# Fitting an antibody to the histidine loop of a prolyl isomerase

This site on peptidyl-prolyl cis-trans isomerase C from Gammaproteobacteria poses a mixed chemical problem. A loop presents two adjacent histidines, whose rings can both pack and hydrogen-bond, while the rest of the site combines hydrophobic side chains with carboxylates. A binder, here an antibody Fv, has to cover the nonpolar surface without leaving polar groups buried and unpaired.

Target: MEIRHILLHTPLLVEPIIKNLEEGADFAQLAQEHSACPSAKDGGKLGNMSEQDFPAEIKEALESAPLGTVVGPIETHHGIHILRKDNRS

Starting Fv: VH: EVQLVQSGAEVKKPGESLKISCKGSGYTFTSYYVGWVRQMPGKGLEWMGDIYTLFGLIYYSEKFKVQVTISADKSISTAYLQWSSLKASDTAMYYCARGKPFGSPGVDYWGQGTLVTVSS VL: DIVMTQTPLSLSVTPGQPASISCRSSQSLVNLKGKTLLHWYLQKPGQSPQLLIYEVSNRFEGVPDRFSGSGSGTDFTLKISRVEAEDVGVYYCMQNHRSPITFGQGTKVEIK

The predicted pose of the binder on its target:
């Protein structure tokens, strides 16, 4: 499956980013502008991924999420993660 | 069973390169970050950095940022720590440890350690 | 960086007596889900560190119930109700709330 990802280093951006996404903003553009992850240059695209690659804590949320819906925010010591399951284009 | 097995002890001279390894087994490698911890002789624990292969994230503590390279090969569930040019001050025990990025219990299993001795 | 400060740095205990180790963080360790990301490790002589207590007060699997953790905010305590010979080593607190992950300086526990 294709997953897009945004990593934020500040909680202050979480609500604005999610609100923009819910209003139809381009996830890839927001990733390029705001994400601290190396995938930002690719619009937040992660490589080939299987549901088995994900930790159990987020695997179920990704499995049940409709395409194009936001999963997160999810916090690690790296920052705050926002995910979206995309169609294979 | 969860295991982290590190490569064996190294005796090196200043200026030499080195790459040590940490192989994980008994768990899904991409579901955990792998961190590297330095313990200088008689000293405490210092987190050097970590790699979380699920998102391609590598973090370096500022102290180690230009000193070492952290990498991994997820096809063989192995993380690496490497130096391009060792110094005598790099003499230490180096541990790898895995951590769960989302949820409990955080950093739970450690490798056995790799002793690196750098002397003329 | 979140600074973790342990006291005391060294502790000499009569066998069977209690021991108490304090850890203070320079910042809150509470995440967005309300979990406090403070953990305790023991490094026995010649061994790798091992997890004792995660998230302030939860004993890791196989850890004896004489070990307990408590605290909130920025102040945390590890207690050993009755110190045994096998408890000798260096105890570390650690946070994984924010990068870099940081440890306390360590508390060496010895039997006198």
């Amino acid at each position: 499956m294709e997953i897009r990802h945004i990593l934020l280093h500040t909680p202050l951006l979480v609500e604005p980013i999610i609100k923009n996404l819910e209003e139809g903003a381009d996830f890839a553009q927001l990733a390029q502008e705001h994400s601290a992850c190396p995938s930002a240059k690719d619009g937040g695209k992660l490589g080939n991924m299987s549901e088995q690659d994900f930790p159990a804590e987020i695997k179920e949320a990704l499995e049940s999420a409709p395409l194009g819906t936001v999963v997160g925010p999810i916090e690690t010591h790296h920052g705050i993660h926002i995910l979206r399951k995309d169609n294979r284009s | 069973e969860v295991q982290l097995v590190q490569s064996g002890a190294e005796v090196k001279k200043p200026g030499e390169s080195l790459k040590i390894s940490c192989k994980g087994s008994g768990y899904t490698f991409t579901s955990y970050y792998v961190g590297w911890v330095r313990q200088m002789p008689g000293k405490g624990l210092e987190w050097m950095g970590d790699i979380y292969t699920l998102f391609g994230l590598i973090y370096y503590s500022e102290k180690f940022k230009v000193q070492v390279t952290i990498s991994a090969d997820k096809s063989i569930s192995t993380a690496y720590l490497q130096w391009s040019s060792l110094k005598a001050s790099d003499t230490a025990m180096y541990y790898c440890a895995r951590g769960k990025p989302f949820g409990s219990p955080g950093v739970d299993y450690w490798g056995q350690g790799t002793l690196v001795t750098v002397s003329s | 960086d979140i600074v973790m400060t342990q006291t005391p740095l060294s502790l000499s205990v009569t066998p069977g007596q209690p021991a108490s180790i304090s850890c203070r963080s320079s910042q809150s360790l509470v995440n967005l889900k309300g979990k406090t990301l403070l953990h305790w490790y023991l490094q026995k002589p010649g061994q790798s560190p091992q997890l004792l207590i995660y998230e302030v007060s939860n004993r890791f699997e196989g850890v004896p119930d004489r070990f307990s953790g408590s605290g909130s905010g920025t102040d945390f305590t590890l207690k050993i109700s009755r110190v045994e010979a096998e408890d000798v080593g260096v105890y570390y607190c650690m946070q994984n709330h924010r990068s870099p992950i940081t440890f306390g300086q360590g508390t060496k526990v010895e039997i006198k």

All structures and changes in binding here are computed predictions, not measurements. The prefixes H: and L: mark the binder's heavy and light chains, and unprefixed residues belong to the target. Numbering is sequential along each chain.

## Step 1: H:Y52I, H:Y59S and H:S104P

In CDR-H2, H:Y52 packs against H78 and H:Y59 grazes it, while H:S104 in CDR-H3 has no stable partner on the target. Predicted affinity increases, and all three mutations are carried forward.

H:I52 reaches both T76 and H78, H:S59 rests against H78, and H:D50 and L:S99 gain packing with H77, although CDR-H3 gives up some contact. Smaller side chains may let the histidine loop settle closer. H:P104 makes no steady contact, but an indirect contribution cannot be excluded.

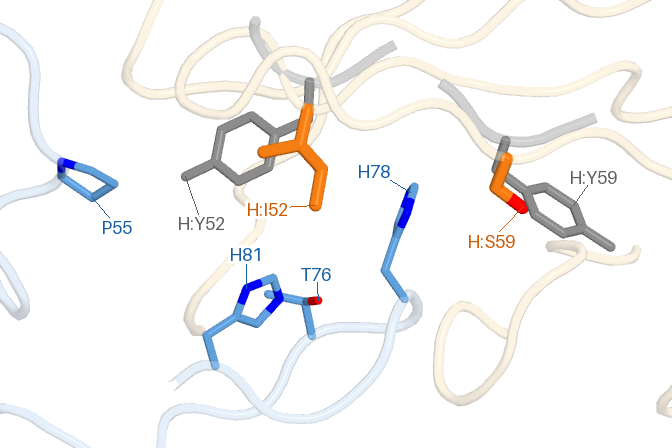
H:Y52I and H:Y59S near P55, T76, H78 and H81, with old side chains gray, new ones orange and target residues blue. Only one of the repeated predictions is pictured each time, with dashes for its possible hydrogen bonds; the text counts only contacts that most of the models share.

## Step 2: H:Y33P, H:F55V and L:I101L

H:Y33 and L:I101 both lie against H77, and H:F55 covers a patch formed by H5, L46, H81 and L83. The variant scores far below the best design so far and is dropped. It has no reliable bound pose. Losing two aromatic rings is a plausible cause, but this step cannot apportion the blame.

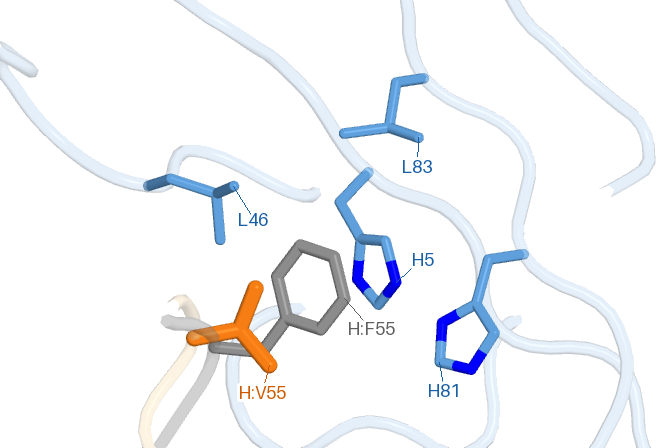
H:F55V beside H5, L46, H81 and L83.

## Step 3: L:H97A

L:H97 in CDR-L3 only brushes E75, T76 and H77. Predicted affinity is essentially unchanged, and the histidine stays. Alanine still grazes H77, and H:S31 loses its hydrogen bond to the F54 backbone. The binder's imidazole seems to contribute little.

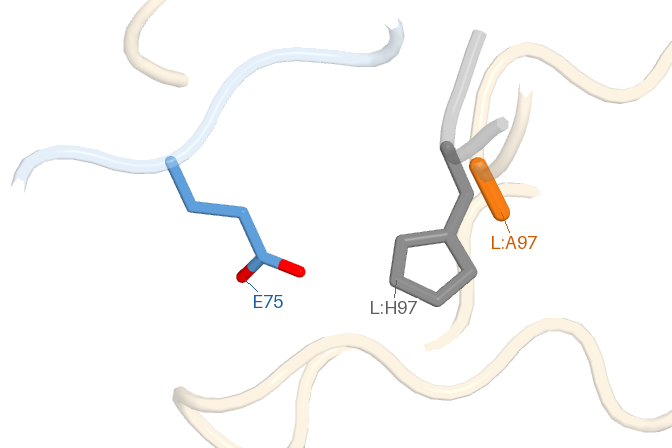
L:H97A near E75.

## Step 4: H:I52Y, H:S59Y and H:G106V

The tyrosines return in place of H:I52, which touches T76 and H78, and H:S59, which touches H78. H:G106 in CDR-H3 has no steady contact. This combination scores below the best design so far.

H:Y52 misses T76, H:Y59 scarcely reaches H78, and L:S99 no longer packs against H77. That fits a preference for smaller residues here, though the valine may share the blame.

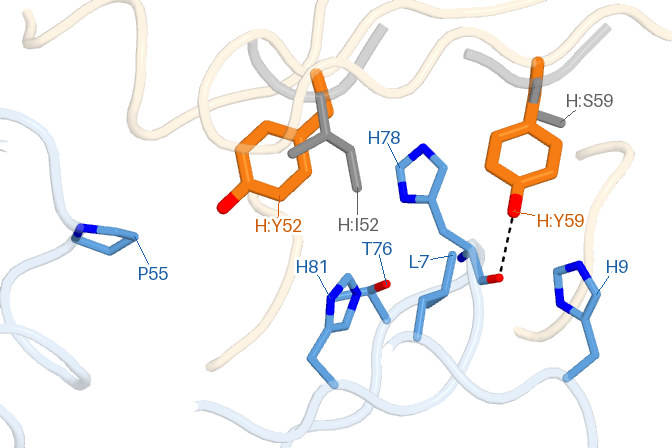
H:I52Y and H:S59Y with L7, H9, P55, T76, H78 and H81.

## Step 5: L:L32N

L:L32 in CDR-L1 leans on E75 and I80, and its backbone hydrogen-bonds to E75. With asparagine, predicted affinity decreases sharply. Packing against E75 survives, but the hydrogen bond and the I80 contact go, and H:I52 leaves T76. Since even a backbone bond is lost, leucine probably helps position the loop.

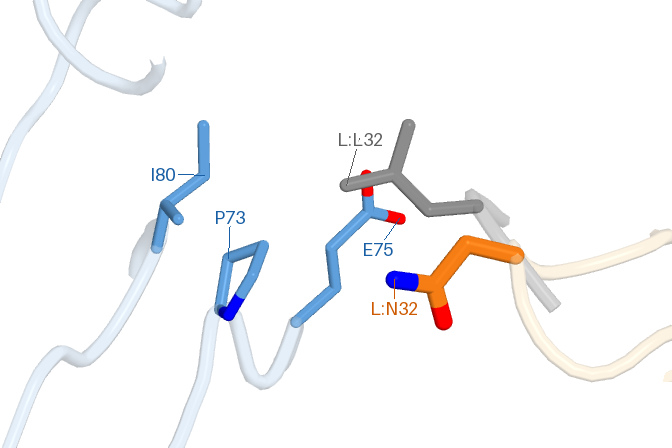
L:L32N beside P73, E75 and I80.

## Step 6: H:D50M

H:D50 in CDR-H2 hydrogen-bonds to both H77 and H78 and also packs against H77. Methionine scores far below aspartate, and the complex cannot be modelled with confidence. A thioether is a poor hydrogen-bond acceptor, so both histidines probably lose their polar partner.

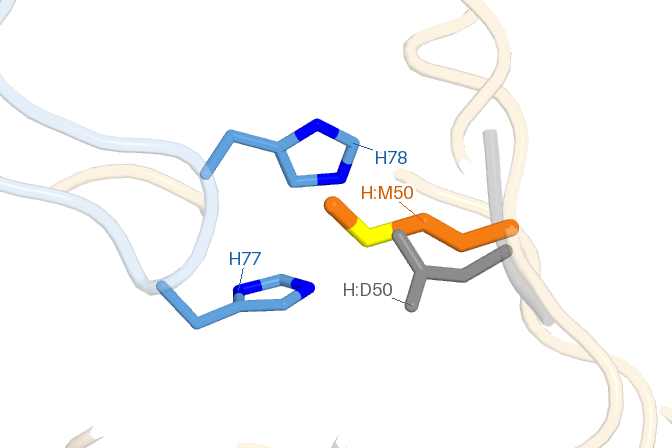
H:D50M overlaid on the earlier pose, with H77 and H78.

## Step 7: H:I52Y, H:S59Y and H:G99D

Tyrosines again replace two neighbours of H78, this time alongside a mutation at H:G99, a CDR-H3 residue with no steady target contact. The result is a large decrease in predicted affinity.

H:D99 hydrogen-bonds to H77, and H:Y33 to H78. H:Y59 packs against H78, but H:Y52 leaves the histidine loop and only skims P55. The loss exceeds that in step 4, which points toward the aspartate: burying its charge may cost more than the new bonds repay.

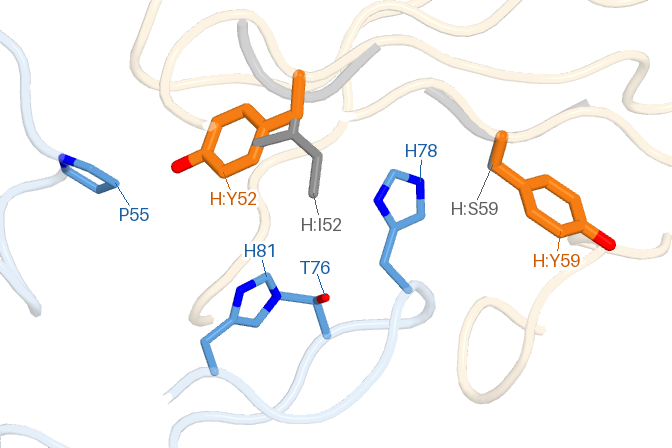
H:I52Y and H:S59Y with P55, T76, H78 and H81.

## Step 8: H:Y33G, L:N31D and L:N96L

H:Y33 packs against H77, while L:N31 lightly touches E75 and L:N96 lightly touches H77. The variant scores far below the best design so far, with no dependable pose. Removing the ring could expose H77, and the new aspartate could repel E75, but the three effects are entangled.

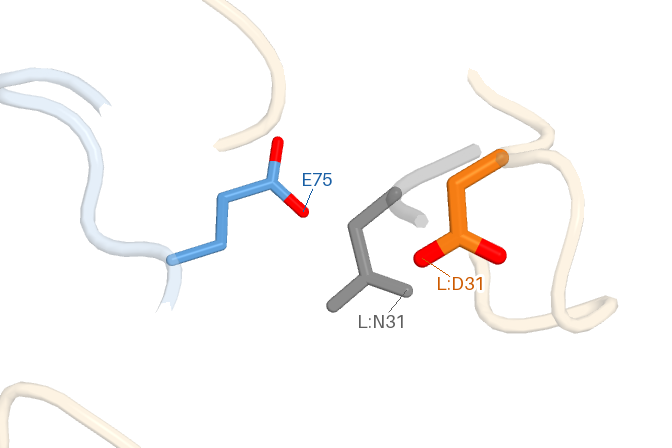
L:N31D overlaid on the earlier pose, near E75.

## Step 9: L:N96L

L:N96, the CDR-L3 residue at the edge of H77, now changes alone. Predicted affinity decreases, though less than in step 8. Leucine does pack against H77, but L:S99 loses its own packing there, as H:T28 does on D53. The new contact appears to displace existing ones.

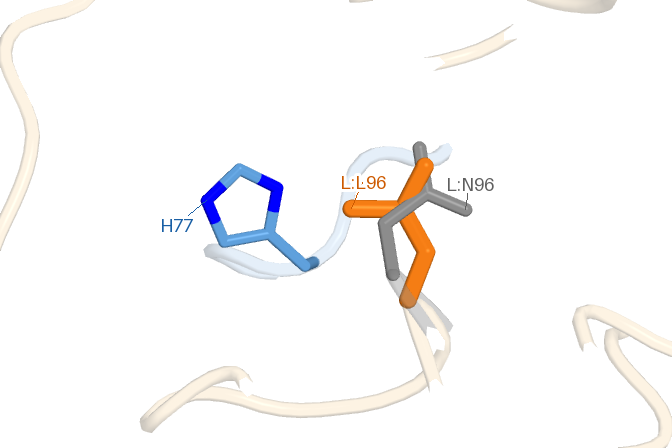
L:N96L beside H77.

## Step 10: H:Y33P

Proline alone replaces the CDR-H1 tyrosine that flanks H77. Predicted affinity decreases steeply, and no trustworthy pose emerges. This mutation is therefore enough to produce a loss like that in step 2. Glycine also fares badly here, albeit with other mutations, so the missing ring is a likely cause, perhaps along with an altered backbone.

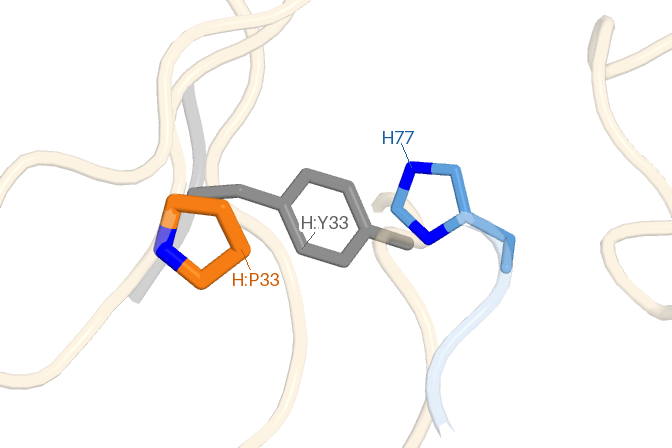
H:Y33P overlaid on the earlier pose, beside H77.

## Step 11: L:I101T

L:I101 supports H77 from CDR-L3. Threonine scores below isoleucine. It hardly reaches H77, and packing is also lost between L:S99 and H77 and between H:L57 and C37. Although still beta-branched, threonine is probably too short and polar to line this side of the ring.

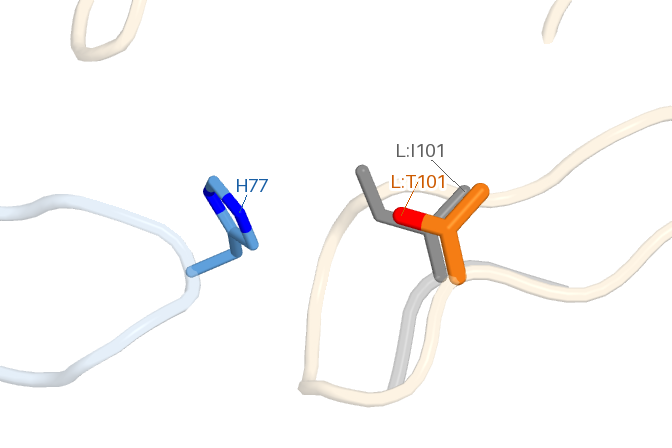
L:I101T beside H77.

## Step 12: L:N31I

L:N31 in CDR-L1 makes only glancing contact with E75. The isoleucine variant scores far below the best design so far, and its placement on the target is uncertain. So slight a contact does not explain the loss; asparagine may help shape the loop that carries L:L32.

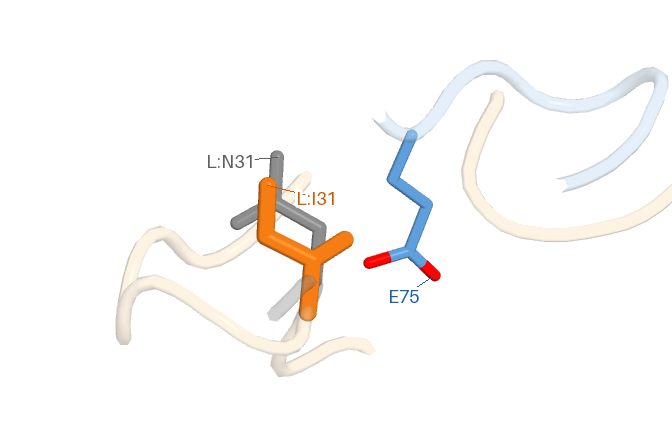
L:N31I overlaid on the earlier pose, near E75.

## Step 13: H:L57S

In the best design so far, still that of step 1, H:L57 of CDR-H2 packs against L7, C37 and H78. With serine, predicted affinity increases, and the mutation is kept.

H:S57 trades that packing for a hydrogen bond to H78. Elsewhere H:L54 gains P55 and H:F102 gains E57, while the contacts of H:S31 with F54, H:L54 with D53 and L:L32 with I80 lapse. A polar partner for H78 seems worth more than leucine's bulk, though the wider adjustment may contribute.

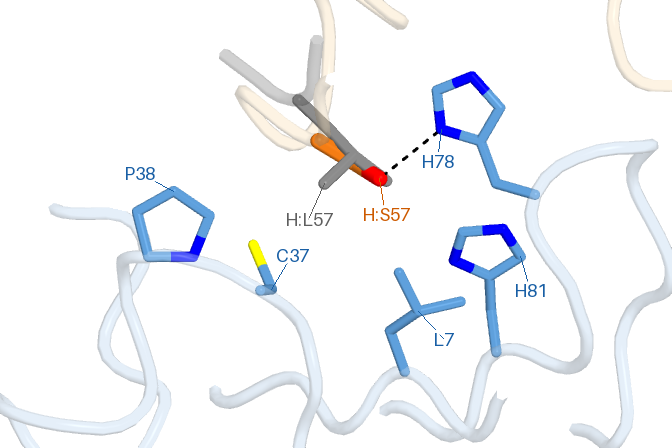
H:L57S among L7, C37, P38, H78 and H81.

## Step 14: L:R98N

L:R98 in CDR-L3 forms a salt bridge with E75. The variant scores about level with the best design so far, so arginine remains. Asparagine gives up the bridge and merely brushes H77. The ion pair may barely repay the cost of shedding its water.

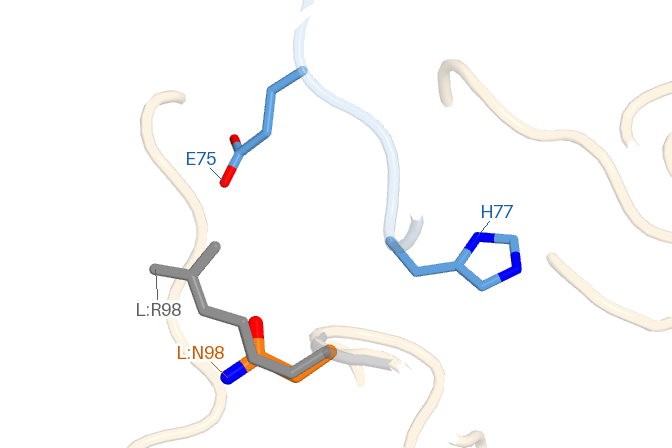
L:R98N near E75 and H77.

## Step 15: H:D50K, H:F55M and L:I101Y

H:D50 bonds to both loop histidines, H:F55 covers the patch around L46, and L:I101 borders H77. Predicted affinity decreases greatly, leaving no convincing pose to inspect. Lysine cannot accept hydrogen bonds as aspartate does, which echoes step 6, but either of the other mutations could add to the damage.

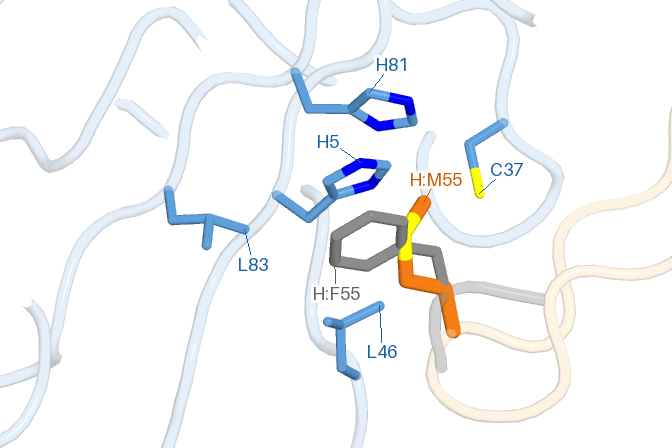
H:F55M overlaid on the earlier pose, with H5, C37, L46, H81 and L83.

## Step 16: H:T30M, H:F55Y and L:L32Y

H:T30 in CDR-H1 hydrogen-bonds to the D53 backbone, H:F55 sits on its patch, and L:L32 holds E75 through packing and a backbone hydrogen bond. Together the replacements score far below the best design so far.

H:M30 loses the hydrogen bond and only skims M49, D53 and P55. H:Y55 keeps H5, H81 and L83 but loses L46, and L:Y32 touches E75 without the backbone bond. Each larger residue gives something up, so the cost may be shared.

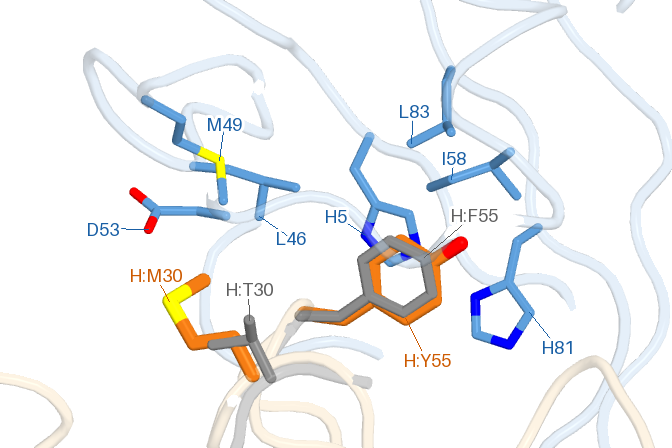
H:F55Y and H:T30M with H5, L46, M49, D53, I58, H81 and L83.

## The resulting design: H:Y52I, H:L57S, H:Y59S and H:S104P

The best design overall is that of step 13. It scores far above the start, and its interface is predicted with moderate confidence.

Final Fv: VH: EVQLVQSGAEVKKPGESLKISCKGSGYTFTSYYVGWVRQMPGKGLEWMGDIITLFGSISYSEKFKVQVTISADKSISTAYLQWSSLKASDTAMYYCARGKPFGPPGVDYWGQGTLVTVSS VL: DIVMTQTPLSLSVTPGQPASISCRSSQSLVNLKGKTLLHWYLQKPGQSPQLLIYEVSNRFEGVPDRFSGSGSGTDFTLKISRVEAEDVGVYYCMQNHRSPITFGQGTKVEIK

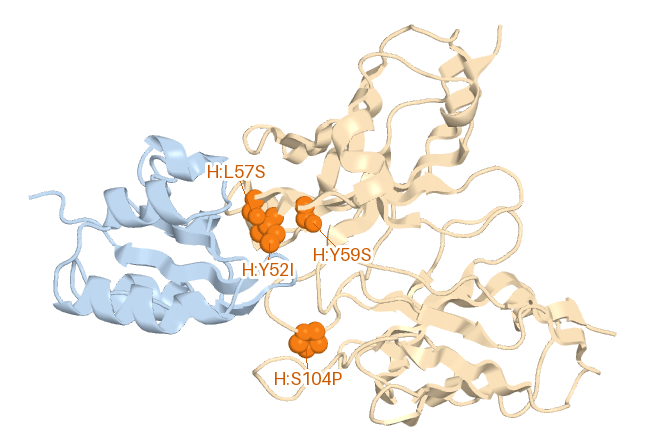
The final complex, with the target pale blue, the binder pale orange and side chains that differ from the start as orange spheres.

## What this target wants

The predictions favor a close, partly polar cradle for H77 and H78. H:D50 offers a carboxylate to both, while aromatic H:Y33, aliphatic L:I101 and the L:S99 backbone surround H77. Around H78 they favor smaller side chains: hydrogen-bonding H:S57 and, on evidence from combined mutations only, H:I52 and H:S59.

Near E75, the models prefer leucine at L:L32 and asparagine at L:N31, whereas the L:R98 salt bridge looks dispensable. Hydrophobic H:L54, H:F55 and H:F102 cover the nonpolar surface, with H:T30 bonding to D53 and H:K100 pairing with E57, though none of these is tested alone.

The predictions argue against removing the carboxylate or aromatic ring beside the histidines, crowding H78 with tyrosines, or disturbing CDR-L1. An added contact is no guarantee of higher predicted affinity when it displaces those already there.